# Nanobody design against a glycerophosphodiester phosphodiesterase family protein

Target, a glycerophosphodiester phosphodiesterase family protein from Gammaproteobacteria: MNKILNALCLLATAGAWAAPQLIAHRGGTGDAPENTLPAIKLALENNAEAIWVTVQLSRDGVPVLYRSSDLSALTNSEGKVSSLTAAELAKVDAGWKWGDDSHPWRGKQATIPTLQSVLQQWPHTFFYI

Starting nanobody (VHH), numbered sequentially along the chain: QVQLQESGGGLVQAGGSLRLSCAASGRTSSIGTMGWFRQAPGKEREFVATVDRSGSTTVYADFVKGRFTLSRDNAKNMVYLQMNSLKPEDTAVYYCGATNIASILESEAFYLYWGQGTQVTVSS

Here is the predicted structure of the unmutated complex.
Amino acid sequence: MNKILNALCLLATAGAWAAPQLIAHRGGTGDAPENTLPAIKLALENNAEAIWVTVQLSRDGVPVLYRSSDLSALTNSEGKVSSLTAAELAKVDAGWKWGDDSHPWRGKQATIPTLQSVLQQWPHTFFYI
Amino acid sequence: QVQLQESGGGLVQAGGSLRLSCAASGRTSSIGTMGWFRQAPGKEREFVATVDRSGSTTVYADFVKGRFTLSRDNAKNMVYLQMNSLKPEDTAVYYCGATNIASILESEAFYLYWGQGTQVTVSS
């Protein structure tokens, strides 16, 4: 049952081109938190041709976008992605720590999205995991 | 903007073979994984087989392993499902689906593009 997720982990480490967070690197602007809907939107507005994202499984088995091993690295939460449901993760602020001391994305709805929602929102964009 | 068209369905005796084809057209640069699902009357659509964008990695449902072979020809934007040793329980409408992501996905929820389906009927 988890064959897709095992392949996802392997693919995330194999990038031959500008890697995951191309949005954060290749956008050159650094304008939004990684692996969030605002970051993807801004990268596409800056003419990205494909988007690399990082996926983990929630407690209820739903693929969501988040790179670090612990939620405290980037968010207002702590612990593993696998410790929260996708619904709980959707309320976690992934813009919490982004930026300089002004934290411009804090409270701006830059939350942890599901993979499905990202693919459906941009059906004409190709994604790497 | 992506269109998928299945072909190759039909009526076949148990133990026989069929080869399904799926042609992709339109904005094919966004197509990632492609695969086959099937739906028998009164049942939910179920995963059959899928292949990644490069054509190098293929995943099959347990009930078809050893009997079905999926291949992909990116130069022609085609995938093919060779179905051997067919059984009456393989009777269904077979749908070609495609994602916009590089990775193998078995859940139909990730497939954004679908063909109209092709009927496969296996008689005893």

Binding was never measured, and all structures and outcomes described here are computed predictions.

1. The variant L105W/E106G, in the binder's CDR3, ranked lower than the starting design. Neither position made a stable contact with the target before or after, yet the binder's pose shifted. A bulky tryptophan beside a flexible glycine may have altered the loop's shape. The starting design remained the current lead.

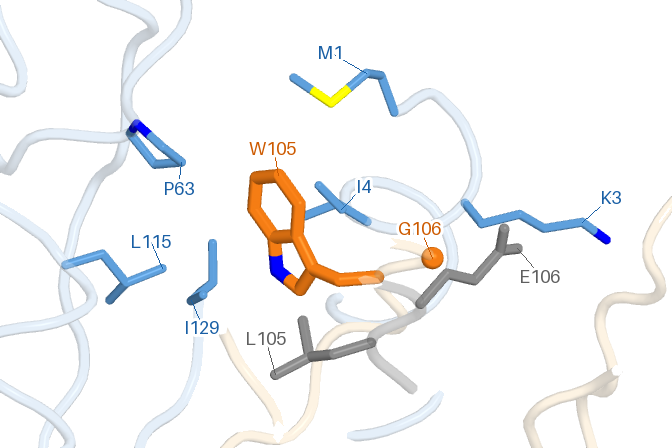
L105W/E106G near target M1, K3, I4, P63, L115 and I129, with old side chains in gray, new ones in orange and target residues in blue. These views use one predicted model apiece and draw its polar contacts as dashes; the discussion ignores those that don't recur across predictions.

2. G32S/E106D, in CDR1 and CDR3, left predicted binding essentially unchanged. S32 rested against target F126, which glycine had only grazed, while position 106 stayed out of contact. Binder R27 and S30 gained hydrogen bonds to target H124, as did binder S103 to the backbone of target I129, but binder N100 lost its hold on target L119. Neither substitution was kept.

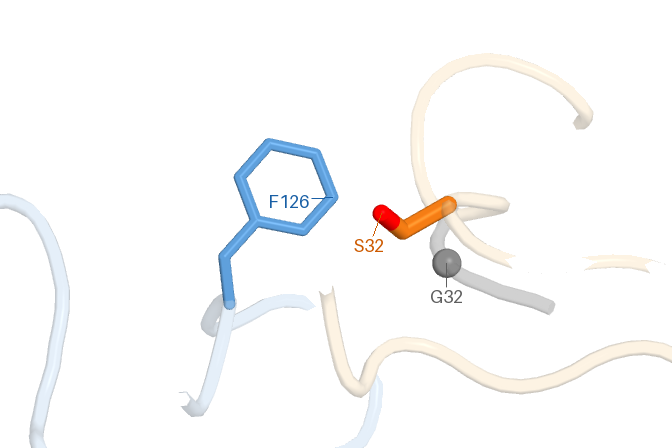
G32S beside target F126.

3. With S29R/N100Y, in CDR1 and CDR3, the variant ranked far lower, and no reliable pose was found. S29 had only brushed target F126, but N100 had hydrogen-bonded through its side chain to the backbone of target L119, W122 and T125. Tyrosine probably could not fit where that small amide had been, although S29R may also have contributed.

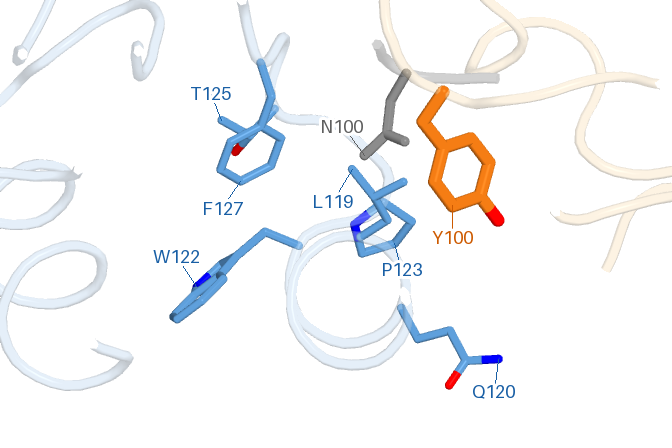
N100Y among target L119, Q120, W122, P123, T125 and F127.

4. A102L/L105Q, both in CDR3, greatly improved predicted binding and became the current lead. L102 retained alanine's contacts with target F126 and Y128 and its backbone hydrogen bond to F127, and also reached P20. Q105 only skimmed target I129. The hydrogen bonds gained in variant 2 appeared again, while binder N100 and I101 lost contact with target L119 and L115, respectively. Leucine plausibly covered the aromatic surface better than alanine, but the two substitutions were not tested separately.

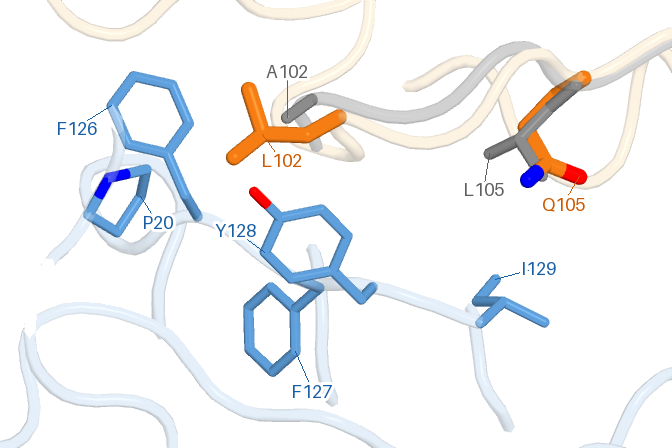
A102L/L105Q with target P20 and F126 to I129, the old binder superimposed on the new pose.

5. The modelled interface deteriorated with I101G/L102M in CDR3. I101 had lain against target L119, F127 and I129, whereas glycine made only faint contact with L119 and F127. M102 held on to target F126 and Y128 but not P20. Binder Q105 settled onto target I129, which apparently did not make up for the lost hydrophobic packing.

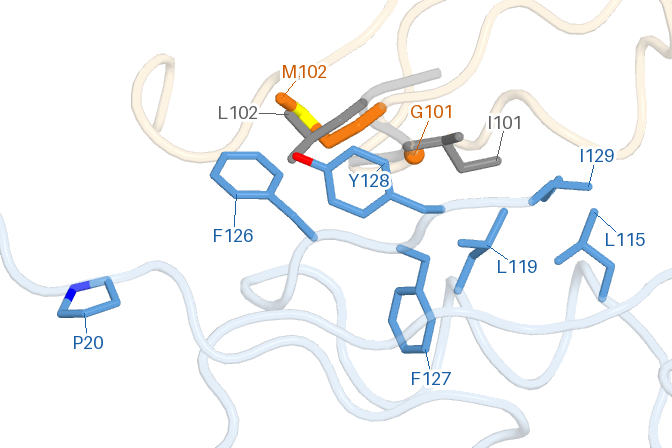
I101G/L102M with target P20, L115, L119 and F126 to I129.

6. S30W/Y113R, in CDR1 and CDR3, ranked much worse than the current lead and could not be placed with confidence. S30 had hydrogen-bonded to target H124, and Y113 had sat at the edge of target P123. Tryptophan may have been too large for the serine's place, or arginine a poor replacement for the aromatic ring.

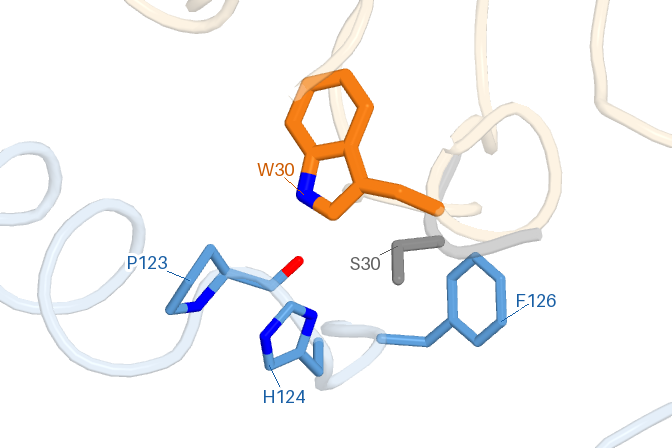
S30W near target P123, H124 and F126.

7. Predicted binding was sharply reduced by R27N/N100F, in CDR1 and CDR3, and the pose became uncertain. R27 had both lain against target H124 and hydrogen-bonded to it. N100 had bonded to the backbone of target W122, P123 and T125, which a phenylalanine side chain cannot do. The result resembled variant 3, the other aromatic substitution at position 100 so far.

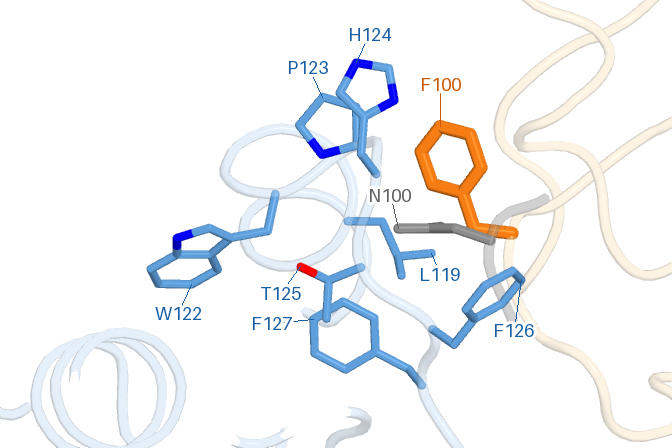
N100F with target L119 and W122 to F127.

8. R27V/L102W, in CDR1 and CDR3, ranked lower. V27 still touched target H124 but could not hydrogen-bond to it. W102 kept leucine's contacts and extended to target A18 and A19, while binder N100 and S103 lost their bonds to the backbone of target P123 and I129, respectively. Binder S30 switched its bond from target H124 to the P123 backbone. The wider coverage may have come at the expense of neighbouring polar contacts.

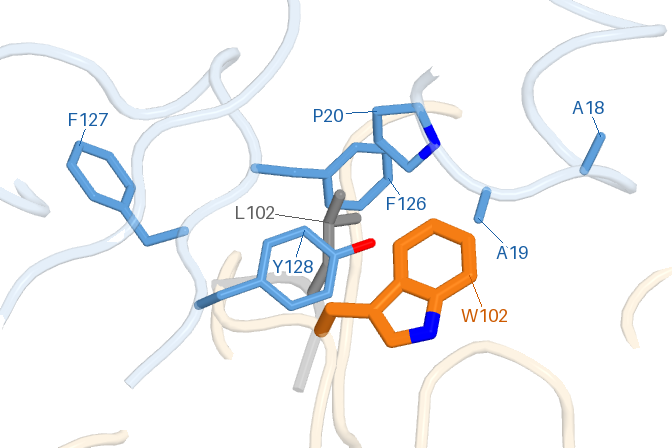
L102W with target A18 to P20 and F126 to Y128.

9. The CDR3 variant I101V/S103V also ranked worse. The shorter V101 stayed on target L119 and I129 but no longer reached F127. V103 leaned on target Y128 and, having no hydroxyl, gave up serine's hydrogen bond to the I129 backbone. Binder N100 also lost its bond to target P123, and binder L102 its contact with P20. Either substitution could have loosened the loop's fit.

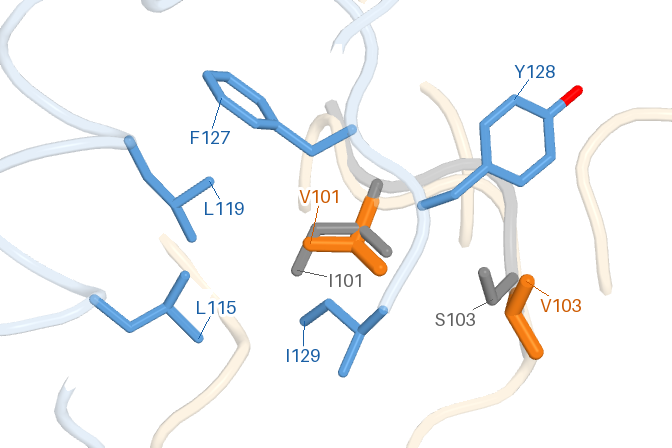
I101V/S103V with target L115, L119, F127, Y128 and I129.

10. L102F/S103H, in CDR3, caused a large drop in predicted binding, leaving no dependable pose. L102 had covered target P20, F126 and Y128, and S103 had bonded to the I129 backbone. Two adjacent rings may have crowded this stretch. Since the larger tryptophan at position 102 had still given a pose, the size of phenylalanine alone was an unlikely explanation.

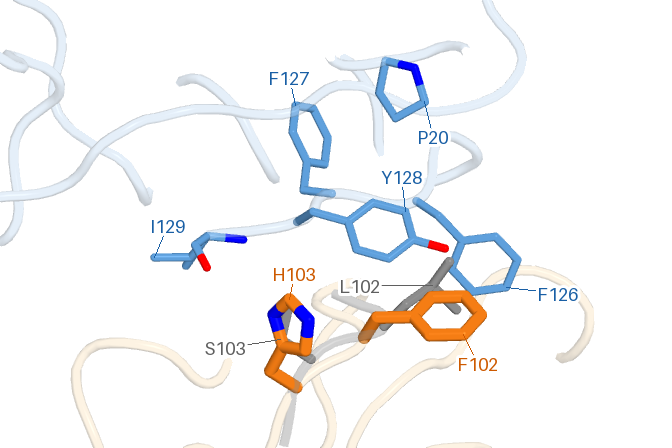
L102F/S103H with target P20 and F126 to I129.

11. S103T/E108P, in CDR3, ranked higher and was carried forward as the current lead. T103 preserved the hydrogen bond to the backbone of target I129 and added packing against that residue, consistent with threonine offering both a hydroxyl and a methyl group. Position 108 had no lasting target contact as either residue, though proline may have stiffened the loop. Binder L102 lost target P20, suggesting that this contact was dispensable.

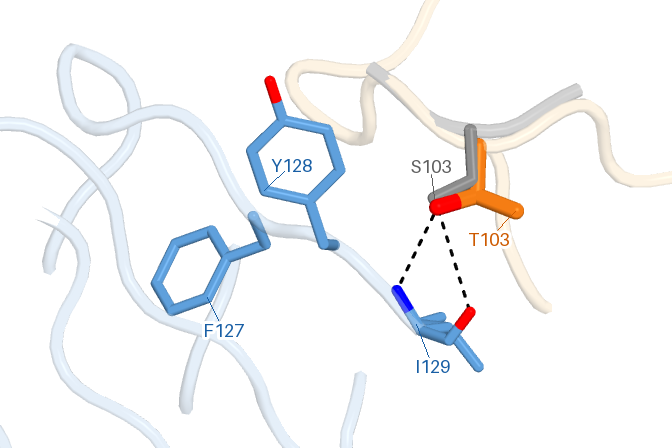
S103T beside target F127, Y128 and I129.

12. N100W/L112T, in CDR3, ranked far below the current lead, with no trustworthy pose. It replaced the asparagine bonded to the backbone of target W122 and T125 with another aromatic residue. It also put a smaller, more polar side chain where L112 had rested on target L119, Q120 and P123. Both substitutions could have contributed.

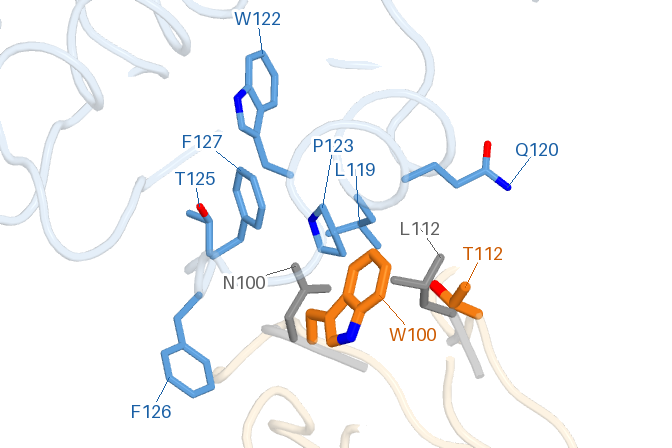
N100W/L112T with target L119, Q120, W122, P123 and T125 to F127.

13. The modelled interface deteriorated severely with N100S/L102I in CDR3. I102 made the same contacts as leucine, with target F126, F127 and Y128. S100 kept the backbone-to-backbone bond with target F127, but lost the side-chain bonds to W122 and T125 and the packing on P123. This suggested that position 100 needed the reach and bonding pattern of asparagine's amide, and that being small and polar was not enough.

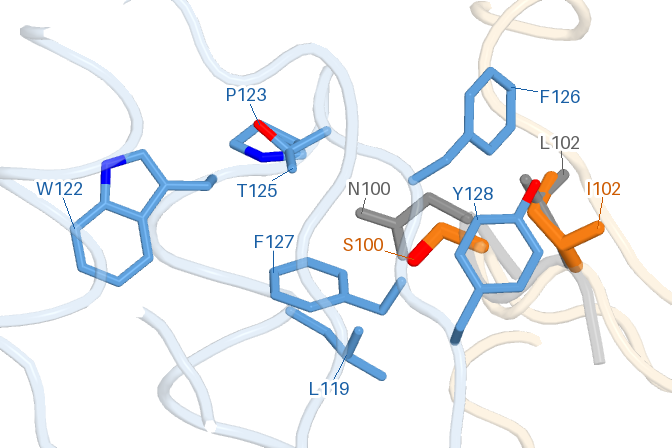
N100S/L102I with target L119, W122, P123 and T125 to Y128.

14. T33I/A109L, in CDR1 and CDR3, improved predicted binding and became the current lead. Position 33 made no consistent target contact before or after. L109 lay against target P63, as alanine had, and binder I101 lost its contact with target F127. Leucine may have covered the nonpolar proline ring more fully, but the contacts alone did not explain the gain.

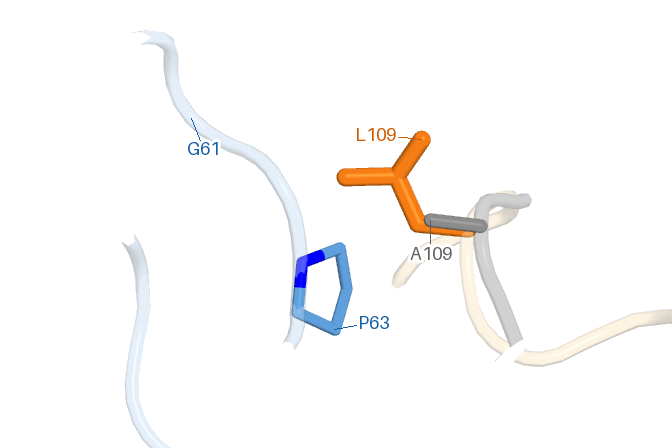
A109L beside target G61 and P63.

15. S30P/I101G, in CDR1 and CDR3, ranked far worse. P30 sat against target H124 and F126 but lacked serine's hydrogen bond to H124, and binder R27 no longer packed against that histidine. G101 gave up the contacts with target L119 and I129 and only grazed F127. As in variant 5, removing the isoleucine side chain probably left a hydrophobic patch uncovered.

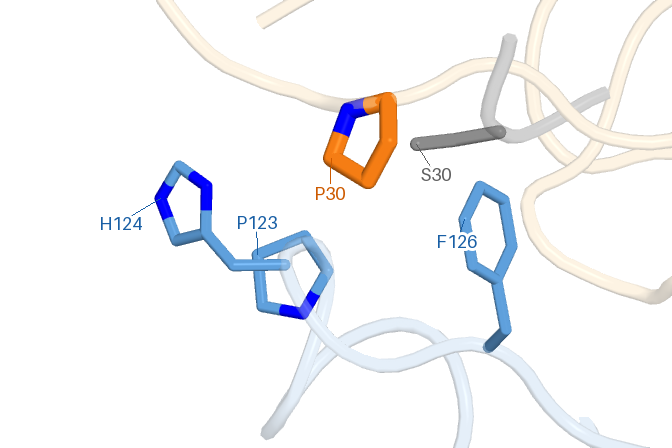
S30P near target P123, H124 and F126.

16. Predicted binding fell steeply with T99H/L109P in CDR3. T99 had made marginal contact with target L119, which histidine did not maintain, while P109 still met target P63. These small differences did not account for so large an effect. Proline's backbone constraint or histidine's bulk may have disturbed the loop.

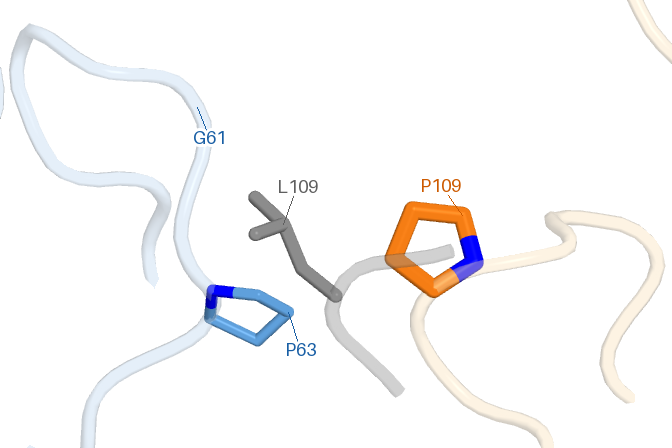
L109P beside target G61 and P63.

17. I101L/L109M, in CDR3, ranked lower. L101 kept target L119 and I129 and regained F127, and M109 remained on target P63, although binder L112 lost target Q120. The contacts offered little explanation. Side-chain shape may have mattered, since both replacements were hydrophobic and similar in size to the originals.

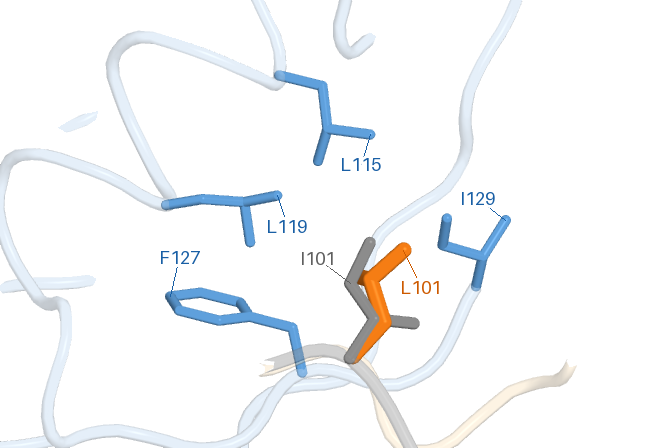
I101L with target L115, L119, F127 and I129.

18. T103D/Y113F, in CDR3, ranked about level with the current lead and was not kept. D103 maintained the packing and backbone hydrogen bond with target I129 and added contact with Y128, while binder S30 gained packing on target H124. F113, like tyrosine, only brushed target P123, so the tyrosine hydroxyl appeared to matter little.

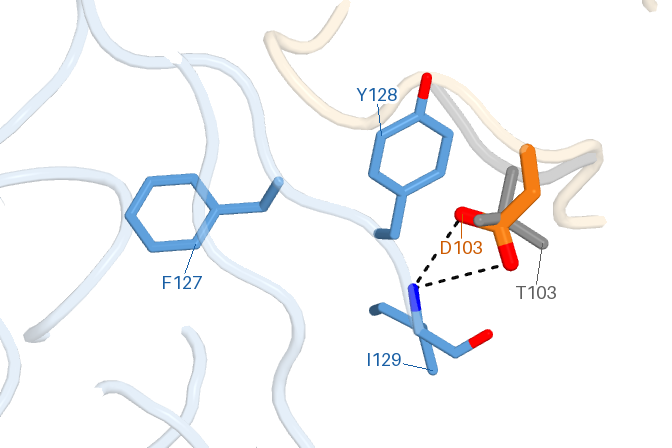
T103D beside target F127, Y128 and I129.

The best design overall was variant 14, which carried T33I/A102L/S103T/L105Q/E108P/A109L. It ranked far higher than the starting design, and its interface was predicted with confidence.

Final sequence: QVQLQESGGGLVQAGGSLRLSCAASGRTSSIGIMGWFRQAPGKEREFVATVDRSGSTTVYADFVKGRFTLSRDNAKNMVYLQMNSLKPEDTAVYYCGATNILTIQESPLFYLYWGQGTQVTVSS

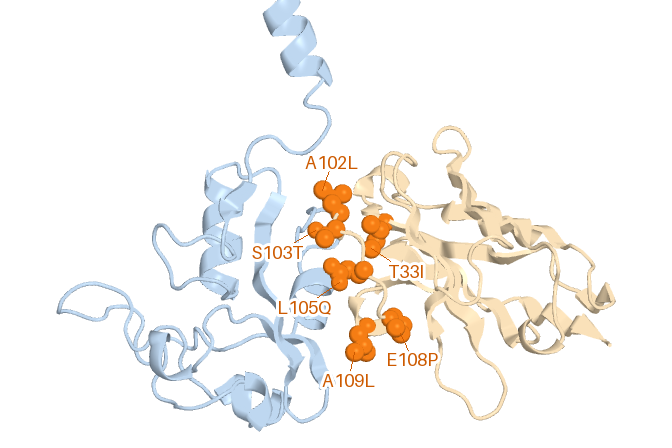
The final complex, with the target in pale blue, the binder in pale orange and side chains that differ from the start as orange spheres.

The predictions favored a CDR3 lying along target F126 to I129, with the backbones of binder positions 100 and 102 hydrogen-bonded to target F127. They favored asparagine at 100 to bond with the backbone of target W122 and T125, isoleucine at 101 against L119 and I129, and leucine at 102 over F126 and Y128. Position 103 was best served by a small polar side chain able to bond to the target I129 backbone, with threonine and aspartate faring similarly.

Around this core, the preferred design placed binder L109 on target P63, F110 on V55, L115 and I129, and L112 on L119 and Q120. In CDR1, R27 and S30 engaged target H124, and in CDR2, R53 rested on target F126.

The predictions argued most strongly against replacing binder N100. They also disfavored variants with glycine, valine or leucine at 101, aromatic residues at 102, valine or histidine at 103, proline or methionine at 109, or substitutions at 27 or 30. Because every variant changed two residues, these preferences remained inferences, and extra contacts alone did not reliably improve predicted binding.